Target, a Tat pathway signal sequence domain protein from Hyphomicrobiaceae: MELNKLEPKGSDCRAYFVIDNKGDKTYEALKLDLILFRPDGIIDQRFAVELAPLKGKKRTVKLFDVANTSCDDVGSFLINDVMECKAGSEDVADCLEDLAVSSRTDNALNK

Starting antibody Fv, with heavy (H:) and light (L:) chains each numbered sequentially: VH: QITLKESGPTLVKPTQTLTLTCTVSGFSLTDYVVHWIRQPPGKALEWLGVIWTEGSKYYNAAFMSRLTITKDNSKNQVVLTMNNMDPVDTATYYCARTTQLHTYFDYWGQGTLVTVSS VL: DIQMTQSPSSLSASVGDRVTITCKASQDIRDFLAWYQQKPGKAPKLLIYDASNRYTGVPDRFSGSGYGTDFTFTISSLQPEDIATYFCQQYFKTELTFGQGTKLEIK

Co-folded model of the target and the binder:
């Protein structure tokens, strides 16, 4: 999961995430507890983010708008937890451990 | 003004296929996620399924064998198709939206009552 | 599948009363819970999200609390326009589920 771009969208900040599923199985659920920190490190917002479906051997782009937030007020994102993870109709226990994170921006994506 | 409106038949015979259309206004189907939910008379709401912004679908396991959700972003339409209708499927059918970030429903359609009877 | 159980199924109260409705989840859903108001013949309206946060424009008399499996919805001073069915919804899992609802009537 890569934070690829932040883009101003009116009064919002649009975040682009690229998820590369290199395995063969489709993820049918991958729901994240995602936390946004301000640049000063104070928690700003919390999100319950669904990334699924993620087809096997495919890159998927997910975008979402952080409401009433300037991109300059985005510090970093933390994947605090994986709330649900299913692949091939089965629960997957190690989704957070197996989820690699990176950023192409000055804003960190951490787990 | 954000609106969702369900349209389609109000009476369906057993074994027939139900097709309902949700027409949306005031937002883009490339930005928001639309779900279908139903409410049988006097009973709890039942979530049926969702079509994600990129067009993939997720269905309630109890209905997945007879349920199809499609959308046309250019027409602002999300379509529910449900095969092999039975009298127990009599309900008010709603379309409702979430963002990709939050999966609670901020806007709902007015609902359409579908009666399944001989 | 996460079952949501509400109590009571119905209740009657007087204008100005404090009203409390509970919702219990069959497993830990943390605070990923919403409360809705539904008036007869109308679509539901979102009141509370993340167990305790009022949605935009919702009057201060509506509040929510809870974490894990046990959740409470409160109307601090009942108004005549609050006649409705109230229900909870979990969004911890992608397969969403709803409480059966609580019908609220004025005495």
């Amino acid at each position: 999961m890569e934070l690829n771009k932040l883009e101003p969208k009116g009064s919002d900040c649009r975040a682009y995430f690229v998820i590369d599923n290199k395995g063969d199985k489709t993820y049918e659920a991958l729901k994240l507890d995602l936390i946004l920190f301000r640049p000063d490190g104070i928690i700003d917002q919390r999100f319950a983010v669904e990334l699924a479906p993620l087809k096997g051997k495919k890159r998927t782009v997910k975008l979402f708008d952080v409401a009433n937030t300037s991109c300059d007020d985005v510090g970093s994102f933390l994947i605090n937890d994986v709330m649900e993870c299913k692949a091939g109709s089965e629960d997957v226990a190690d989704c957070l451990e197996d989820l690699a994170v990176s950023s192409r921006t000055d804003n960190a994506l951490n787990k | 003004q954000i609106t969702l409106k369900e349209s389609g038949p109000t009476l369906v015979k057993p074994t027939q296929t139900l097709t309902l259309t949700c027409t949306v206004s005031g937002f883009s189907l490339t930005d928001y996620v639309v779900h279908w939910i139903r409410q049988p008379p006097g009973k709890a709401l039942e979530w049926l399924g969702v079509i994600w912004t990129e067009g993939s679908k997720y269905y309630n396991a109890a209905f997945m064998s007879r349920l199809t959700i499609t959308k046309d972003n250019s027409k602002n339409q999300v379509v529910l198709t449900m095969n092999n209708m039975d009298p127990v499927d009599t309900a008010t059918y709603y379309c409702a939206r979430t963002t990709q970030l939050h999966t609670y429903f901020d806007y709902w359609g007015q609902g359409t009552l579908v009666t399944v009877s001989s | 599948d996460i079952q949501m159980t509400q109590s009571p199924s119905s209740l009657s109260a007087s204008v100005g009363d404090r009203v409390t409705i509970t919702c219990k989840a069959s497993q830990d859903i943390r605070d990923f819970l919403a409360w809705y108001q539904q008036k007869p013949g109308k679509a539901p309206k979102l009141l509370i999200y993340d167990a305790s946060n009022r949605y935009t424009g919702v009057p201060d008399r509506f509040s929510g609390s809870g974490y894990g499996t046990d959740f409470t919805f409160t109307i601090s001073s009942l108004q005549p326009e609050d006649i409705a069915t109230y229900f909870c919804q979990q969004y911890f899992k992608t397969e969403l589920t709803f409480g059966q609802g609580t019908k609220l009537e004025i005495k």

All structures and binding outcomes here are computed predictions, and none has been measured.

## Mutant 1: H:W52F + L:K93P

Predicted binding is weaker with H:W52F + L:K93P. In the parent sequence, H:W52 rests against target E50 and L:K93 against target E84, but the mutant cannot be placed reliably. A smaller ring may cover less surface, and proline may distort CDR-L3, though the two effects cannot be separated.

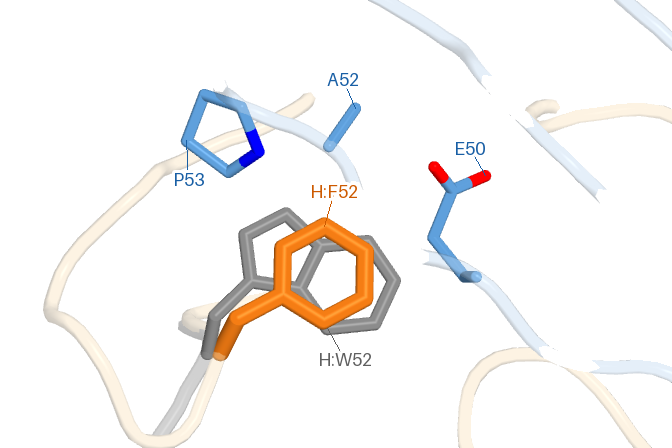
H:W52F overlaid on the parent pose near target E50, A52 and P53, with the old side chain gray, the new one orange and target residues blue. Dashes in these pictures mark polar contacts in a single prediction; some don't hold up in repeat predictions, and the text doesn't count them.

## Mutant 2: L:D31W + L:F92L

With L:D31W + L:F92L, computed binding goes down. L:D31 forms a salt bridge to target R46, which tryptophan cannot reproduce, and L:F92 lies against target M83. The mutant's binding geometry is uncertain, so the missing charge is a plausible cause, but the leucine may also contribute.

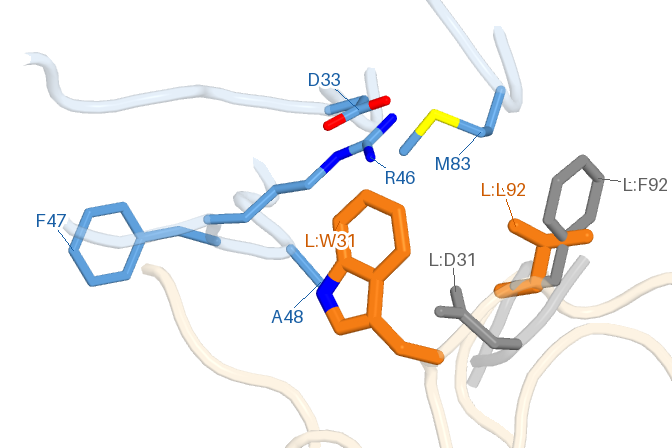
L:D31W + L:F92L with target D33, R46, F47, A48 and M83.

## Mutant 3: L:F92V

L:F92V alone decreases predicted affinity sharply. The parent's ring touches target M83, whereas the valine mutant has no dependable pose. Valine branches right next to the backbone, and that shape may sit badly in this part of CDR-L3.

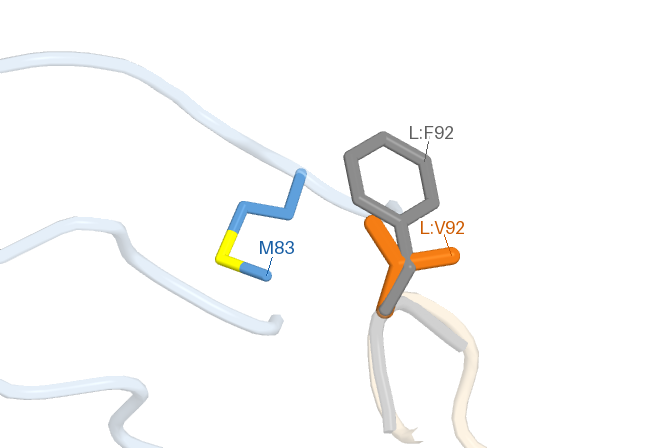
L:F92V superimposed on the parent pose beside target M83.

## Mutant 4: L:F32V + L:T94K

Predicted binding is much weaker for L:F32V + L:T94K. Both parent residues are well connected: L:F32 nestles among target D33, R46, A48 and M83, and L:T94 hydrogen-bonds to target E50 and E84. The model finds no convincing arrangement for the mutant. Valine probably underfills the first site, and lysine may be too long for the second.

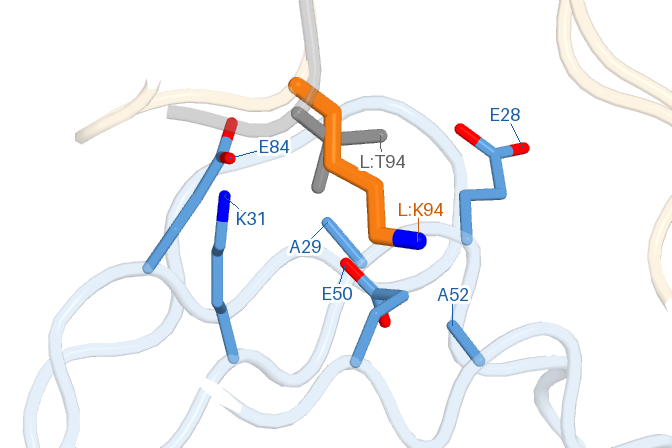
L:T94K overlaid on the parent pose, with target residues including K31, E50 and E84.

## Mutant 5: H:L101Q

H:L101Q leaves computed binding about the same. Like leucine, glutamine at this CDR-H3 position lies against target F47 and F64 and makes a main-chain hydrogen bond with target A48. It adds a hydrogen bond to the backbone of target D65, perhaps just repaying the cost of burying an amide. The parent sequence keeps leucine.

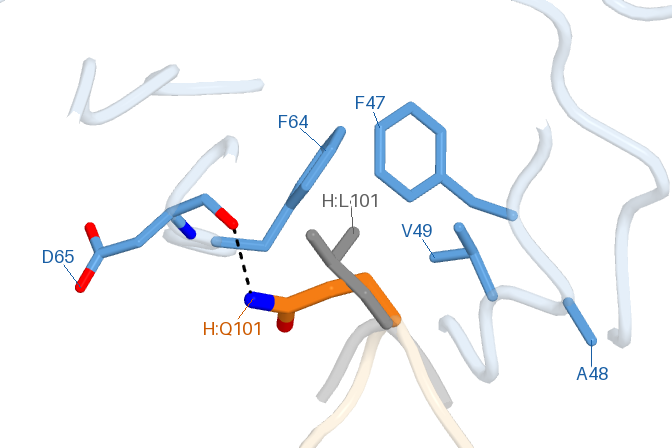
H:L101Q with target F47, A48, V49, F64 and D65.

## Mutant 6: L:T94I

Computed binding goes down steeply with L:T94I. Threonine hydrogen-bonds to target E50 and E84 through its side chain, and to E84 through its backbone as well. Isoleucine keeps the branching but lacks the hydroxyl. Its own contacts are unresolved, but a greasy group between two carboxylates is likely to be a poor match.

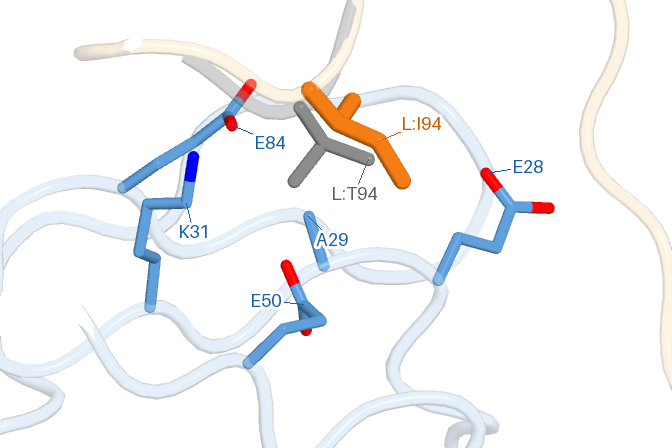
L:T94I with target E28, A29, K31, E50 and E84.

## Mutant 7: H:S56T + L:R30Q

H:S56T + L:R30Q brings a large decrease in predicted affinity. In the parent, H:S56 touches target P53, while L:R30 lies against target D81 and forms a salt bridge with it. Glutamine gives up that charge pairing, and threonine adds bulk near the proline. With two mutations and no trustworthy pose, neither can be singled out.

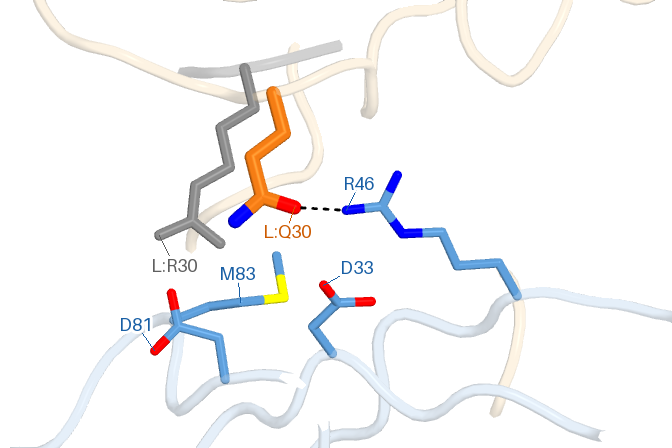
L:R30Q with target D33, R46, D81 and M83.

## Mutant 8: H:S56K + H:Y58F

Together, H:S56K + H:Y58F weaken predicted binding. These CDR-H2 positions originally meet target P53 and E28, respectively. A long lysine might crowd the proline, and phenylalanine leaves no hydroxyl near the glutamate, but the modelled complex is too uncertain to confirm either idea.

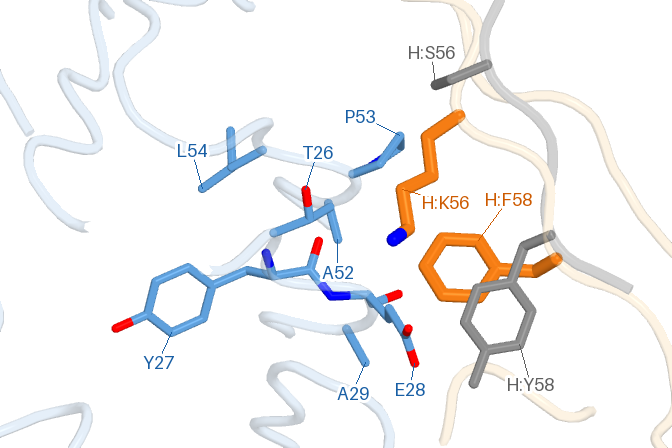
H:S56K + H:Y58F laid onto the parent pose, with target residues including E28, A52 and P53.

## Mutant 9: L:D31E

Predicted affinity decreases greatly with L:D31E. The parent's aspartate pairs with target R46, and although glutamate keeps the charge, the mutant has no well-defined placement. Side-chain reach may matter here, but the contacts do not explain why this mutation fares worse than the pair containing L:D31W.

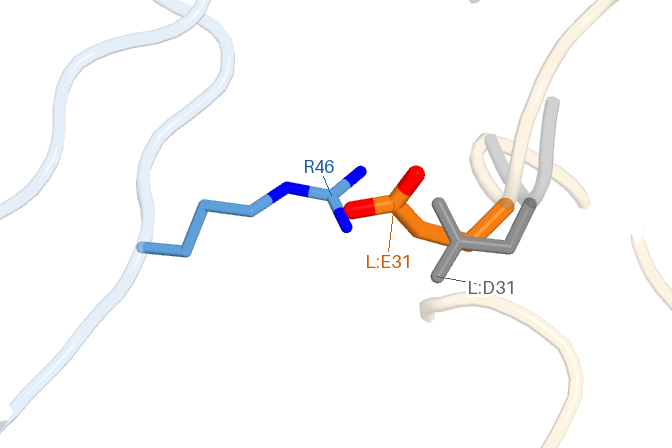
L:D31E superimposed on the parent pose beside target R46.

## Mutant 10: L:F92E

L:F92E makes little difference to predicted binding and is not kept. Glutamate still leans on target M83, and new packing appears elsewhere: H:E54 on target P53, H:T103 on target K31 and L:Y91 on target A48. The ring seems dispensable, which suggests that valine's problem at this position is its shape.

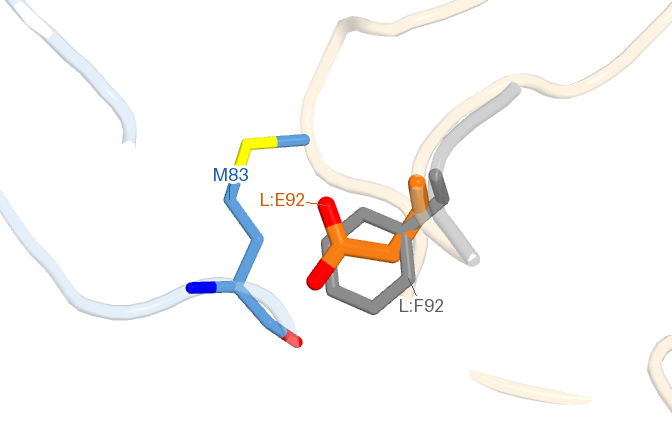
L:F92E beside target M83.

## Mutant 11: L:T94R

With L:T94R, predicted binding is weaker. Arginine could in principle pair with target E50 or E84, the threonine's hydrogen-bond partners, yet no reliable pose emerges. Taken with the isoleucine and lysine mutants, this suggests that the site prefers a compact hydroxyl to either hydrophobic bulk or a long cation.

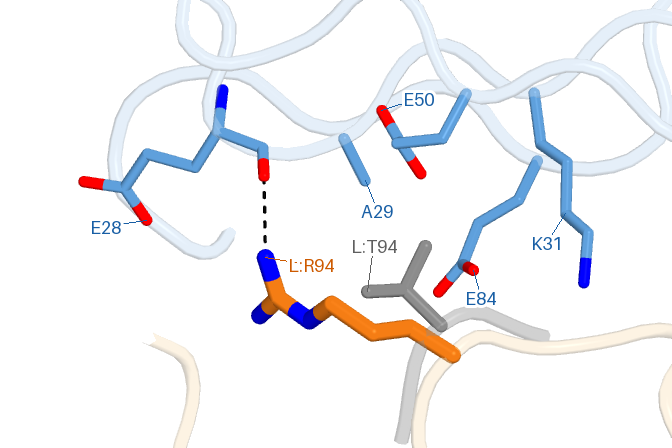
L:T94R with target E28, A29, K31, E50 and E84.

## Mutant 12: L:F32W

Computed binding goes up substantially with L:F32W. In CDR-L1, tryptophan retains the phenylalanine's contacts with target D33, R46, A48 and M83 and also reaches target F47. Meanwhile, H:T103 settles against target K31. The larger indole probably fills this partly polar, partly hydrophobic surface more completely. This mutant becomes the parent sequence.

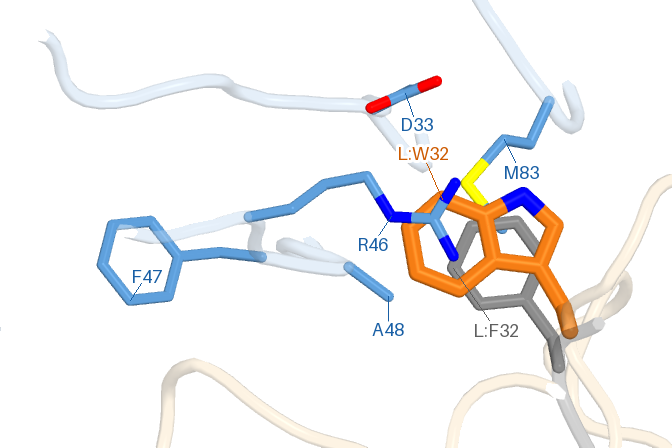
L:F32W with target D33, R46, F47, A48 and M83.

## Mutant 13: L:E95T

Predicted affinity is essentially unchanged by L:E95T. Neither glutamate nor threonine at this CDR-L3 position makes a persistent contact with the target, which fits the neutral result. The mutation is not carried into the next mutant.

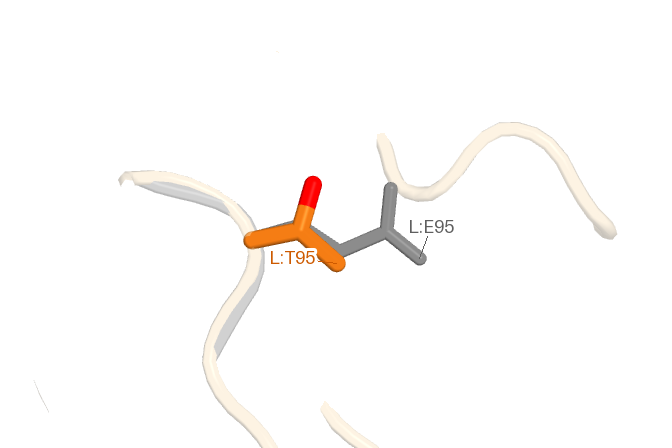
L:E95T, with no target residue near enough to draw.

## Mutant 14: H:W52R + L:Y91E

H:W52R + L:Y91E increases predicted affinity, and both mutations join the parent sequence. Where tryptophan only rests against target E50, arginine adds a salt bridge to it and a hydrogen bond to the backbone of target A52. L:E91 keeps the tyrosine's main-chain hydrogen bond to target K31. Elsewhere, the L:F92 backbone gains a bond to that lysine, and L:D50 loses a salt bridge to target R46. Charge pairing at E50 is an attractive explanation, but neither mutation is tested alone.

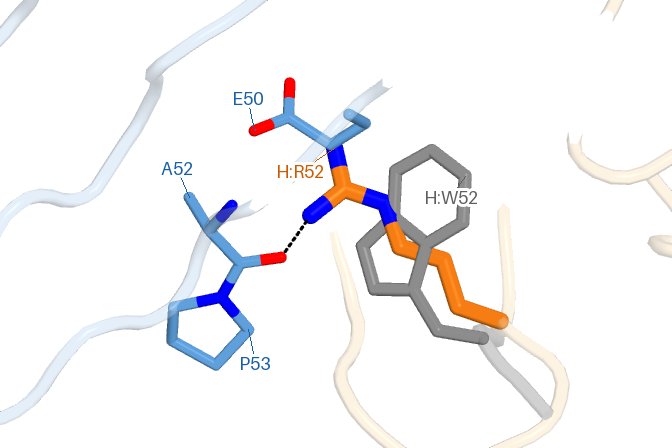
H:W52R with target E50, A52 and P53.

## Mutant 15: L:F92D

Computed binding holds roughly level with L:F92D, so phenylalanine stays. Aspartate preserves the backbone hydrogen bond to target K31 but loses touch with target M83, whose backbone now accepts a hydrogen bond from L:K93. That exchange may be an even one, and again the ring appears optional.

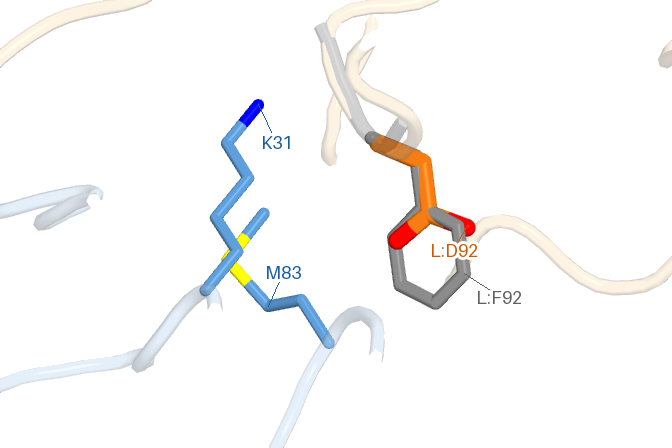
L:F92D with target K31 and M83.

## Mutant 16: H:K57T + L:E95T

Predicted binding is stronger with H:K57T + L:E95T, and both are carried forward. Neither position steadily touches the target before or after, so the effect is probably indirect, perhaps through loop positioning. H:Q100 gains a hydrogen bond to the backbone of target L63, the L:K93 backbone bonds to target K31, and L:D50 recovers its salt bridge to target R46. The neutral result for L:E95T alone points toward H:K57T or the combination, although that comparison uses a different parent.

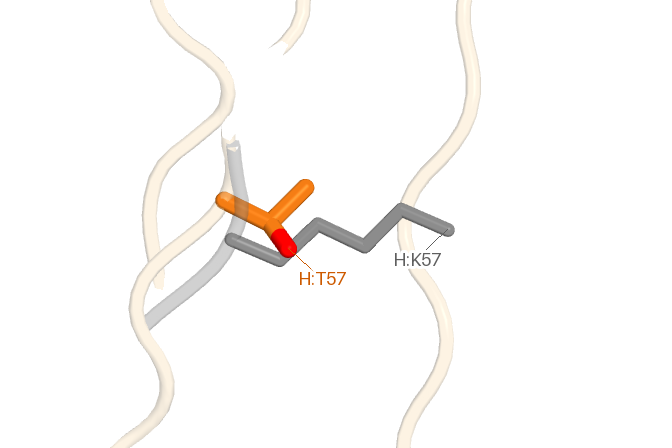
H:K57T, with no target residue within drawing range.

## Mutant 17: H:E54L + H:Q100N

H:E54L + H:Q100N sends computed binding down, and the parent sequence stands. H:E54 forms a salt bridge with target K62, whereas leucine merely grazes target L63. At H:100, asparagine still meets target F64 but loses the hydrogen bond to the L63 backbone, presumably because it is shorter. Either lost polar contact could account for the decline.

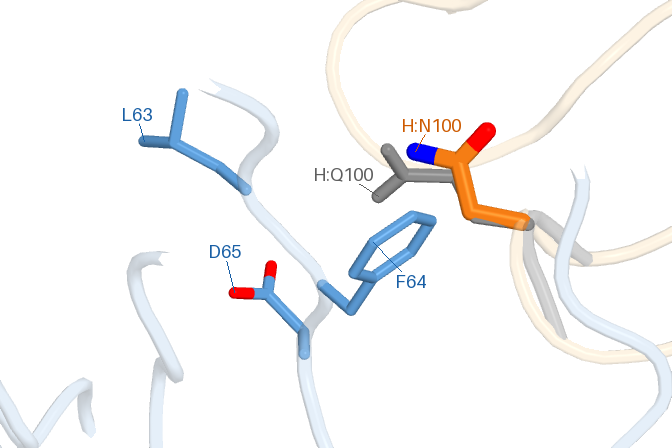
H:Q100N with target L63, F64 and D65.

## The resulting design and the target's preferences

The best design is mutant 16, which carries H:W52R + H:K57T + L:F32W + L:Y91E + L:E95T and has much stronger predicted binding than the start.

Its sequence is: VH: QITLKESGPTLVKPTQTLTLTCTVSGFSLTDYVVHWIRQPPGKALEWLGVIRTEGSTYYNAAFMSRLTITKDNSKNQVVLTMNNMDPVDTATYYCARTTQLHTYFDYWGQGTLVTVSS VL: DIQMTQSPSSLSASVGDRVTITCKASQDIRDWLAWYQQKPGKAPKLLIYDASNRYTGVPDRFSGSGYGTDFTFTISSLQPEDIATYFCQQEFKTTLTFGQGTKLEIK

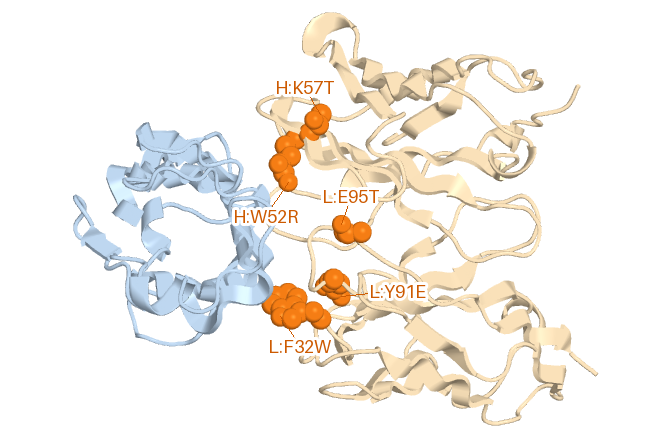
The final complex, with the target pale blue, the binder pale orange and side chains that differ from the start as orange spheres.

The predictions favor a large aromatic at L:32, best of all tryptophan among those tried, lying across target D33, R46, A48 and M83. They also favor closely fitted polar partners: threonine at L:94 for target E50 and E84, and aspartate at L:31 for target R46, which L:D50 also engages. Arginine at L:30 for target D81 and glutamate at H:54 for target K62 look worth keeping, though the evidence comes from double mutants.

In CDR-H3, H:L101 covers target F47 and F64, a job glutamine does about as well, and H:Q100 reaches the backbone of target L63. Target K31 is held by H:T103 and the backbones of L:E91 and L:K93. H:R52 is favored together with L:E91, but its salt bridge to target E50 is not among the final model's contacts, so its role remains uncertain. The threonines at H:57 and L:95 appear to help as a pair without steadily touching the target.

The predictions argue against lengthening L:D31, replacing L:T94 with a hydrophobic or long basic residue, and putting valine at L:92, where phenylalanine, glutamate and aspartate are all tolerated. More tentatively, they disfavor shrinking L:32 or removing the charges at L:30 and H:54.